# Designing a minibinder against an Acidobacteriota ferredoxin

The target is a ferredoxin from Acidobacteriota.

Target sequence: MPGAFRFAGVMALVRVAAAADLGADSVLEVLVGDTPYAICNVGGKITALYGICPHRGGPLGQGAIAGQNVLCPWHAWEWNCATGVNDMDPSKKVAVCDLKIEGGEILLSLPD

Starting binder: MYIFNEEGYEFIVKIYEKGDEIYFFIVVFKDDDDDDPIAFFKIKFKPEDDEEKEFRKAVKEIIKELQ

Here is the predicted structure of the unmutated complex.
Amino acid sequence: MPGAFRFAGVMALVRVAAAADLGADSVLEVLVGDTPYAICNVGGKITALYGICPHRGGPLGQGAIAGQNVLCPWHAWEWNCATGVNDMDPSKKVAVCDLKIEGGEILLSLPD
Amino acid sequence: MYIFNEEGYEFIVKIYEKGDEIYFFIVVFKDDDDDDPIAFFKIKFKPEDDEEKEFRKAVKEIIKELQ
Repeated sequence: MPGAFRFAGVMALVRVAAAADLGADSVLEVLVGDTPYAICNVGGKITALYGICPHRGGPLGQGAIAGQNVLCPWHAWEWNCATGVNDMDPSKKVAVCDLKIEGGEILLSLPD
Repeated sequence: MYIFNEEGYEFIVKIYEKGDEIYFFIVVFKDDDDDDPIAFFKIKFKPEDDEEKEFRKAVKEIIKELQ
């Protein structure tokens, strides 16, 4: 049956990219279904954010890394790659997605 | 962060340093349309570059491309 019942909080690991394809100080947009995510590499530390900028919906994963932040290519709003917090207003945040690296592959931990 | 208008376009520019390299992130809009960016550029400069001169050259090239 489509939409079969799942427990709240059940997470699945979804392979989205090879870690080797994401260089230091780079961001990559990945899609899981129709949902975009921004996979950030800041100095070798790989993190993941929900890929839609809270400002006006810009594609964070198509932007650039500026210091510790991903910079949205629409209006240059910046979000910390580890915490999702806006650089100018700490009350604004983009969701952080858990991930792990296994065998050189980036796996997102997403609701099943 | 620098914002200016030139030849019918608005430019939003952010500057970041990483090691000895300097990066300019440039978002371009048509004047009077801040909601629909038309281009995004990342430009790298080295410490020996004249940043102001190289930036102005880049702005001219961007505008020429957008004509």

Every structure and change in binding described here is a computer prediction, not an experimental observation.

## Around the target's W74 and H75

Due to D36->I/P47->A, the predicted interaction is reinforced. Both substitutions lie in binder loops. D36 has no lasting contact with the target, whereas isoleucine rests against the target's W74, a natural partner for a hydrophobic side chain. Position 47 stays off the interface. That makes I36 the likelier contributor, though the pair is not separated, and we carry both forward.

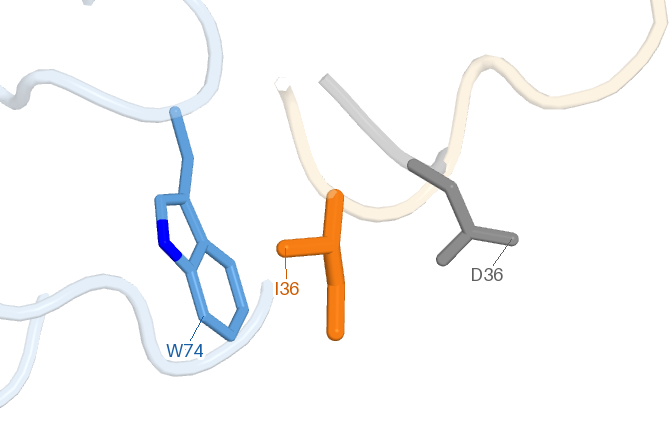
D36->I beside the target's W74, with the old side chain gray, the new one orange and target residues blue. Only one of the repeated predictions is pictured each time, with dashes for its possible hydrogen bonds; the discussion ignores those that don't recur across predictions.

We score the I12->L variant, and the computed verdict is beneficial. On the binder's second strand, isoleucine only grazes the target's A76, while leucine grazes both H75 and A76. Moving the side chain's branch point may improve the fit, but such faint contacts hardly explain the gain. L12 joins the best design so far.

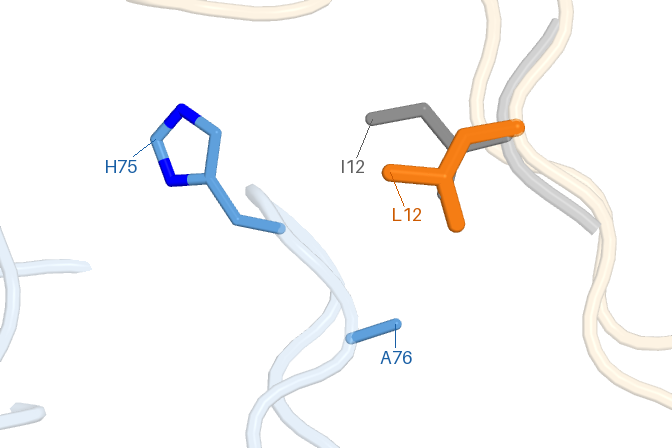
I12->L near the target's H75 and A76.

## The sheet facing the target's A64 and L71

It would seem that D34->E/F40->V leaves predicted affinity for the target much lower. Before the change, the binder's loop residue D34 makes a backbone hydrogen bond to the target's H75, and F40, on the fourth strand, covers the target's G63, A64, L71 and P73. Afterwards, the binder cannot be placed reliably. Losing the large ring is the obvious suspect, but this variant cannot apportion blame. Neither substitution stays.

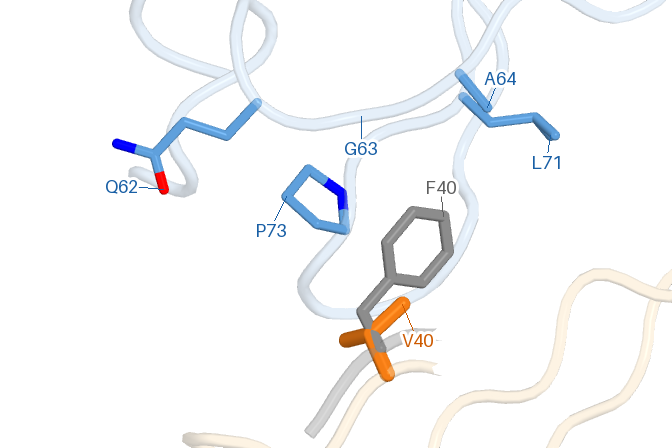
F40->V with the target's Q62, G63, A64, L71 and P73.

Due to F25->Y, the modelled interaction is strengthened. On the binder's third strand, phenylalanine lies against the target's A64, A66 and L71. Tyrosine preserves those contacts, touches I65 as well, and hydrogen-bonds to its backbone. The hydroxyl thus appears to find a partner at no cost to the ring's packing. Elsewhere, the binder's L12 settles against the target's H75. We keep Y25.

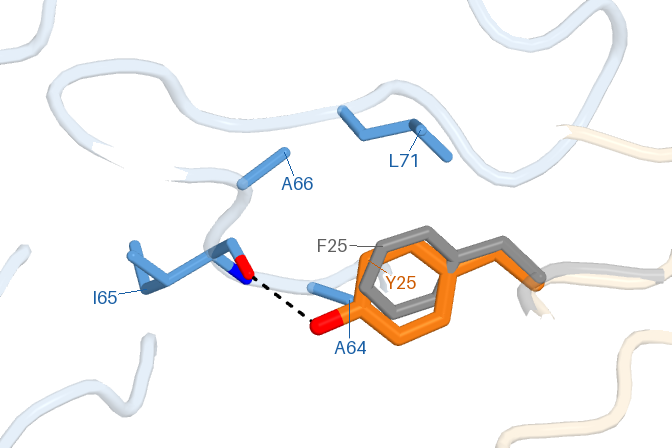
F25->Y with the target's A64, I65, A66 and L71.

For K14->E/F40->Y, the computed verdict is strongly detrimental. The binder's K14, on the second strand, touches the target's L71 and A76, hydrogen-bonds to the A76 backbone, and forms a salt bridge with E78. Glutamate would turn that attraction into repulsion, while tyrosine adds a hydroxyl to the ring at binder position 40. No trustworthy complex emerges, and either change could be responsible. We discard both.

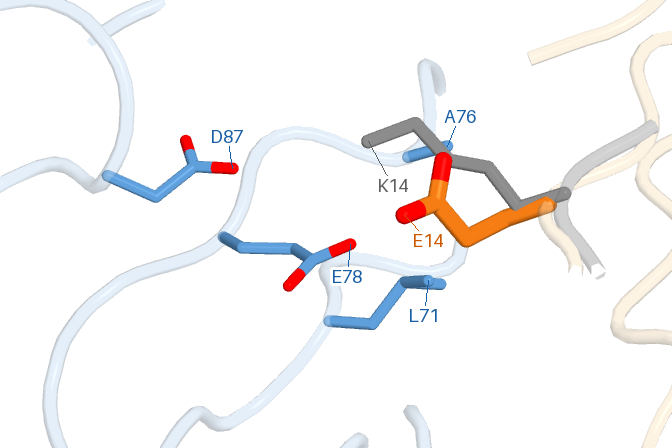
K14->E, laid onto the earlier design's pose, with the target's L71, A76, E78 and D87.

F40->Y alone would seem to leave predicted affinity far lower. The binder loses its well-defined placement even with K14 intact. Notice the contrast with binder position 25, where the same substitution gains a hydrogen bond. The target patch of G63, A64, L71 and P73 presumably offers a hydroxyl either no room or no partner. The best design so far keeps F40.

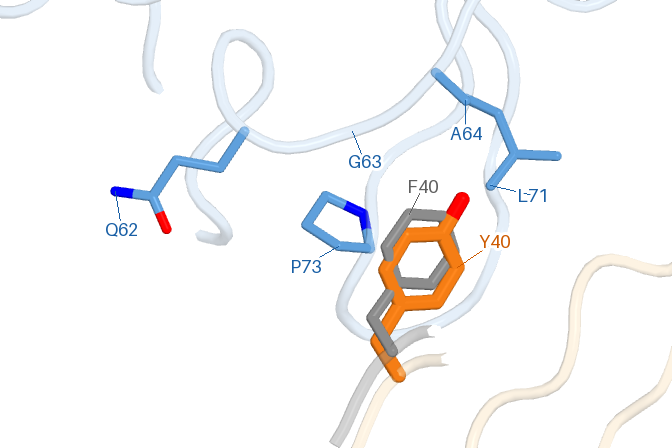
F40->Y with the target's Q62, G63, A64, L71 and P73.

Due to L12->I/K14->R/Y25->R/K42->S, the predicted interaction is severely undermined. The variant reverses the earlier leucine substitution, reshapes the positive group facing the target's E78, replaces the ring over the target's A64 and L71, and shortens the binder's K42, which touches A64 from the fourth strand. Putting a charge on that nonpolar surface may be especially costly, but without a dependable complex we cannot single out a cause. None is retained.

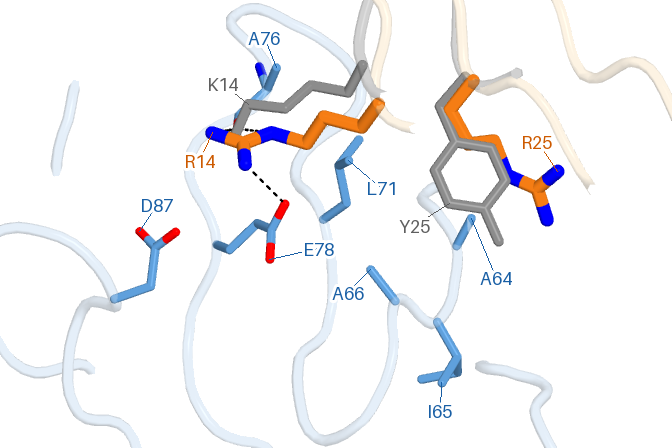
K14->R and Y25->R with the target's A64, I65, A66, L71, A76, E78 and D87.

We score F40->V by itself, and the modelled verdict is heavily detrimental. Again the binder finds no convincing position, so this substitution could account for the earlier loss alongside D34->E. Valine is hydrophobic, but probably too short to span the target's G63, A64, L71 and P73. Together with the tyrosine result, this suggests that both size and nonpolar character matter. F40 stays.

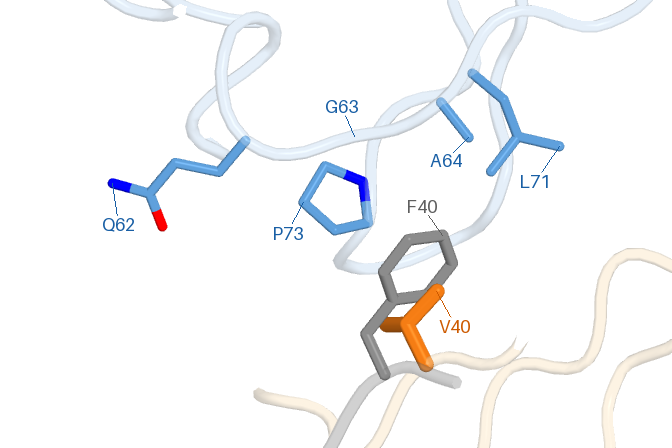
F40->V with the target's Q62, G63, A64, L71 and P73.

## The target's acidic residues and the neighboring surface

It would seem that K18->D leaves predicted affinity about where it was. The lysine, on the binder's second strand, forms a salt bridge with the target's D25, and aspartate has no lasting contact. Meanwhile, the binder's K42 gains a hydrogen bond to the target's I65 backbone, and its K14 loses touch with L71. Either the bridge is worth little, as exposed ones often are, or the changes cancel. We stay with K18.

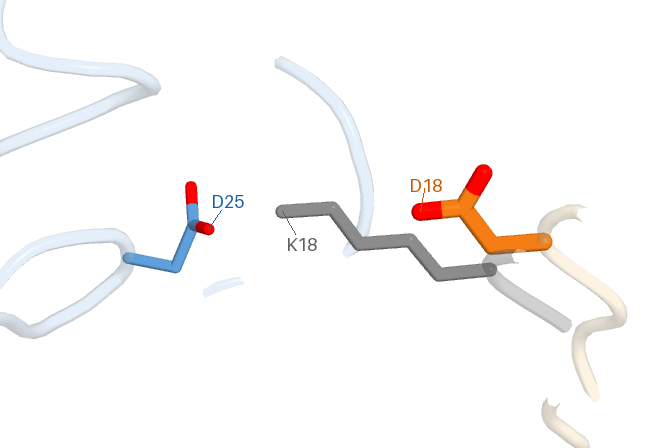
K18->D beside the target's D25.

Due to Y16->F/I36->V/P37->R/F40->K, the computed interaction is greatly weakened. In the best design so far, Y16 on the second strand touches the target's A66, while the loop residues I36 and P37 lean on the target's W74. The variant alters all of these and puts a charge in place of the binder's F40 ring. Its placement is too uncertain to read. The lysine is a plausible culprit, though not an isolated one, and nothing carries forward.

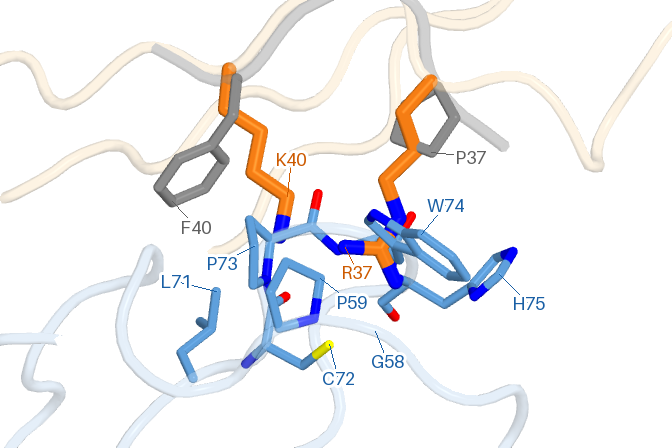
F40->K and P37->R, laid onto the earlier design's pose, with target residues including L71, P73, W74 and H75.

For V27->N, the predicted verdict is sharply detrimental. This valine on the binder's third strand only brushes the target's P73 and W74, yet with asparagine no reliable complex forms. The old contacts do not explain so large a loss. Asparagine is less suited to a strand than a beta-branched residue, and its amide may fit poorly here. We retain V27.

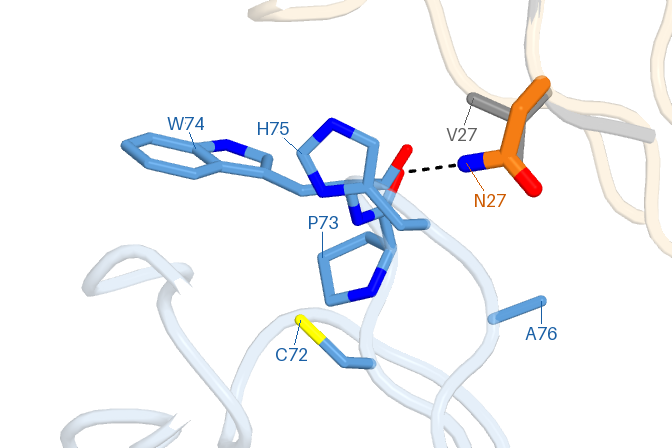
V27->N near the target's C72, P73, W74, H75 and A76.

N5->D/Y16->R would seem to leave modelled affinity higher. Position 5, on the binder's first strand, has no regular target contact before or after. At binder position 16, a tyrosine touching the target's A66 gives way to an arginine that forms a salt bridge with the target's E78. That pairing plausibly outweighs the binder's K14 slipping off the target's L71, although the two substitutions are not tested apart. Both enter the best design so far.

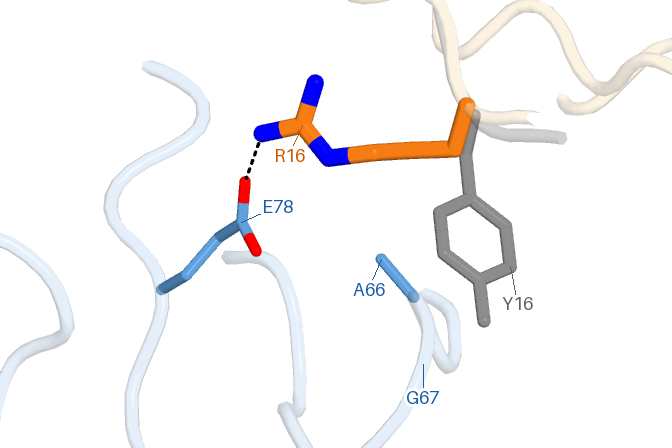
Y16->R with the target's A66, G67 and E78.

## Along the target's P73 to H75 loop

With F29->Y/K60->R, the predicted interaction is essentially undisturbed. On the binder's third strand, F29 lies against the target's H75, and tyrosine trades that contact for a hydrogen bond to the target's W74 backbone. The binder's D35 also exchanges its backbone hydrogen bond to H75 for a different hydrogen bond and close contact with that residue. Position 60, in the binder's helix, stays off the interface. These look like even trades, and neither substitution is adopted.

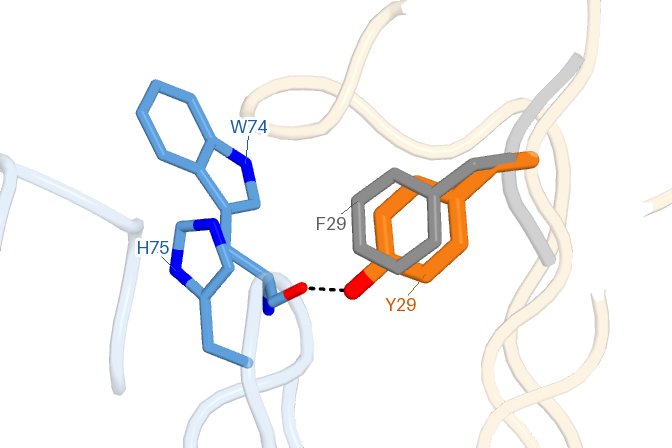
F29->Y beside the target's W74 and H75.

We score K18->R/Y25->R/V27->T/K42->P, and the computed verdict is strongly detrimental. The original binder residues meet the target at D25, the A64 to L71 surface, P73 and A64, respectively. The variant has no credible bound arrangement. Arginine again displaces the binder's Y25 ring, and proline could disrupt the fourth strand because it lacks a backbone NH. We cannot judge any one substitution from this, and we set the variant aside.

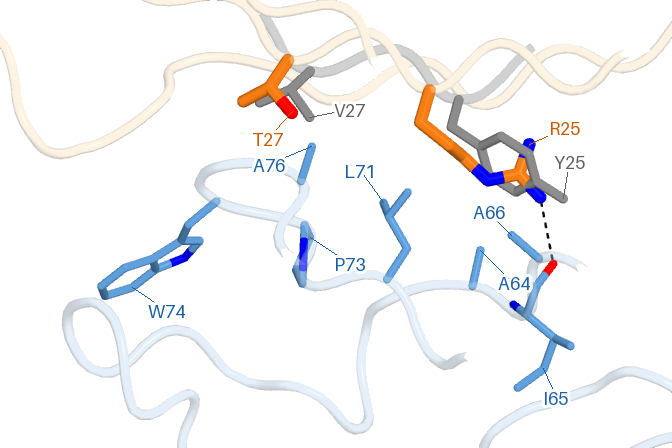
Y25->R and V27->T with target residues including A64, I65, A66, L71 and P73.

It would seem that P37->R leaves predicted affinity much lower. Proline in this binder loop rests on the target's W74, whereas arginine finds no stable partner. The effect spreads, as the binder's I36 also leaves W74 and its D35 loses the backbone hydrogen bond to the target's H75. Proline's rigidity probably holds the loop in shape for its neighbors, so P37 remains.

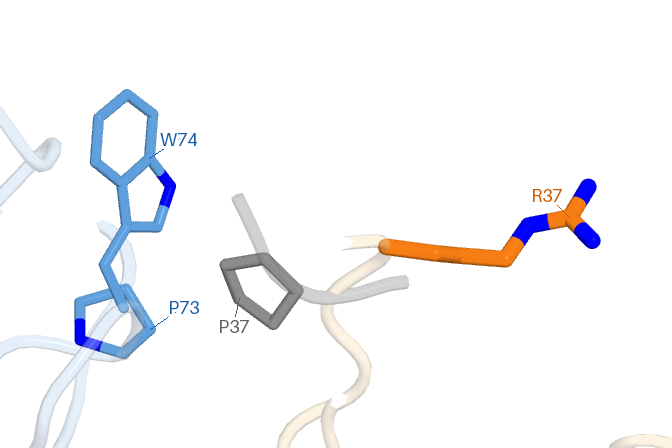
P37->R near the target's P73 and W74.

Due to E7->D/K18->D/V27->T/F29->Y, the modelled interaction is reinforced. Binder loop position 7 stays clear of the target, and D18 gives up the salt bridge to the target's D25. The binder's T27 swaps valine's contact with the target's P73 for a hydrogen bond to its backbone, while Y29 leaves H75 to bond with the W74 backbone. The binder's D35 now nestles against the target's R56 and W74 and again changes how it bonds to H75.

Unlike asparagine, threonine keeps valine's branched shape while adding a polar group. It is a tempting explanation, since K18->D and F29->Y appeared in neutral variants, but the gain belongs to the combination. All four go forward.

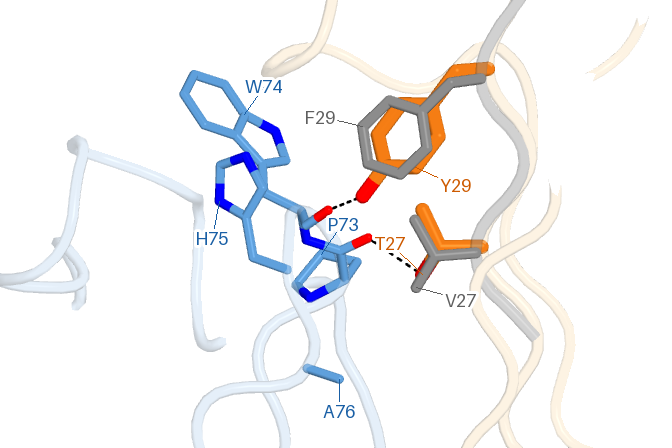
V27->T and F29->Y with the target's P73, W74, H75 and A76.

For D34->H, the predicted verdict is inconsequential. Both residues make the same backbone hydrogen bond from the binder's loop to the target's H75. A contact made through the main chain can survive a change of side chain, which probably explains the tolerance. We keep D34.

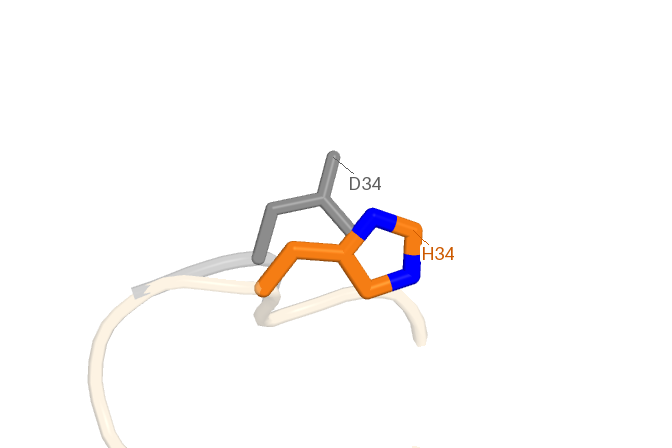
D34->H, with no target residue close enough to be drawn.

L12->T would seem to leave computed affinity far lower. Leucine on the binder's second strand sits against the target's H75, and the shorter, more polar threonine makes no lasting contact. Isoleucine also did less well than leucine, so this position may need leucine's reach, with its branch farther from the backbone. L12 stays.

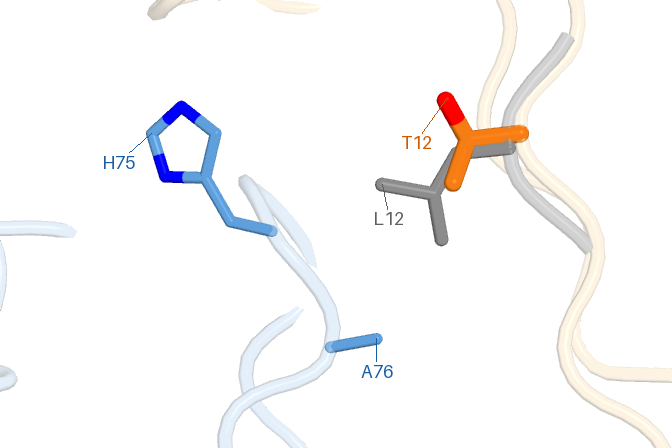
L12->T near the target's H75 and A76.

## What this ferredoxin wants from a binder

The best design overall comes from the E7->D/K18->D/V27->T/F29->Y variant. It is predicted to bind far better than the start, with a confidently modelled interface.

Final binder: MYIFDEDGYEFLVKIREDGDEIYFYITVYKDDDDDIPIAFFKIKFKAEDDEEKEFRKAVKEIIKELQ

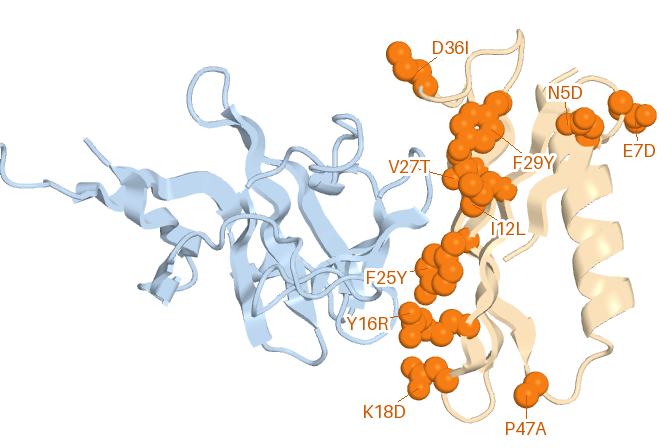
The whole final complex, with the target pale blue, the binder pale orange and side chains that differ from the start as orange spheres.

The predictions favor two aromatic anchors on the binder: F40 over the target's G63, A64, L71 and P73, and Y25 over A64, A66 and L71, with a hydrogen bond to the I65 backbone. The binder's K42 supports the same region. The target's E78 is best met with positive side chains, here K14 and R16, whereas the salt bridge to its D25 appears dispensable.

Along the target's P73 to H75 loop, the predictions favor a mixture of nonpolar contact and hydrogen bonding. The binder's L12 meets H75, its I36 and P37 meet W74, and its T27 and Y29 reach the target backbone. The binder's D35 pairs with the target's R56 and bonds to H75, while position 34 accepts aspartate or histidine.

The clearest things to avoid in the binder are valine or tyrosine at 40, asparagine at 27, arginine at 37 and threonine at 12, each sufficient for a large predicted loss. Arginine at 25, glutamate at 14 and proline at 42 are suspect, but appear only alongside other substitutions. Added hydroxyls are favored where they can reach the target's backbone while preserving the shape of the side chain they replace.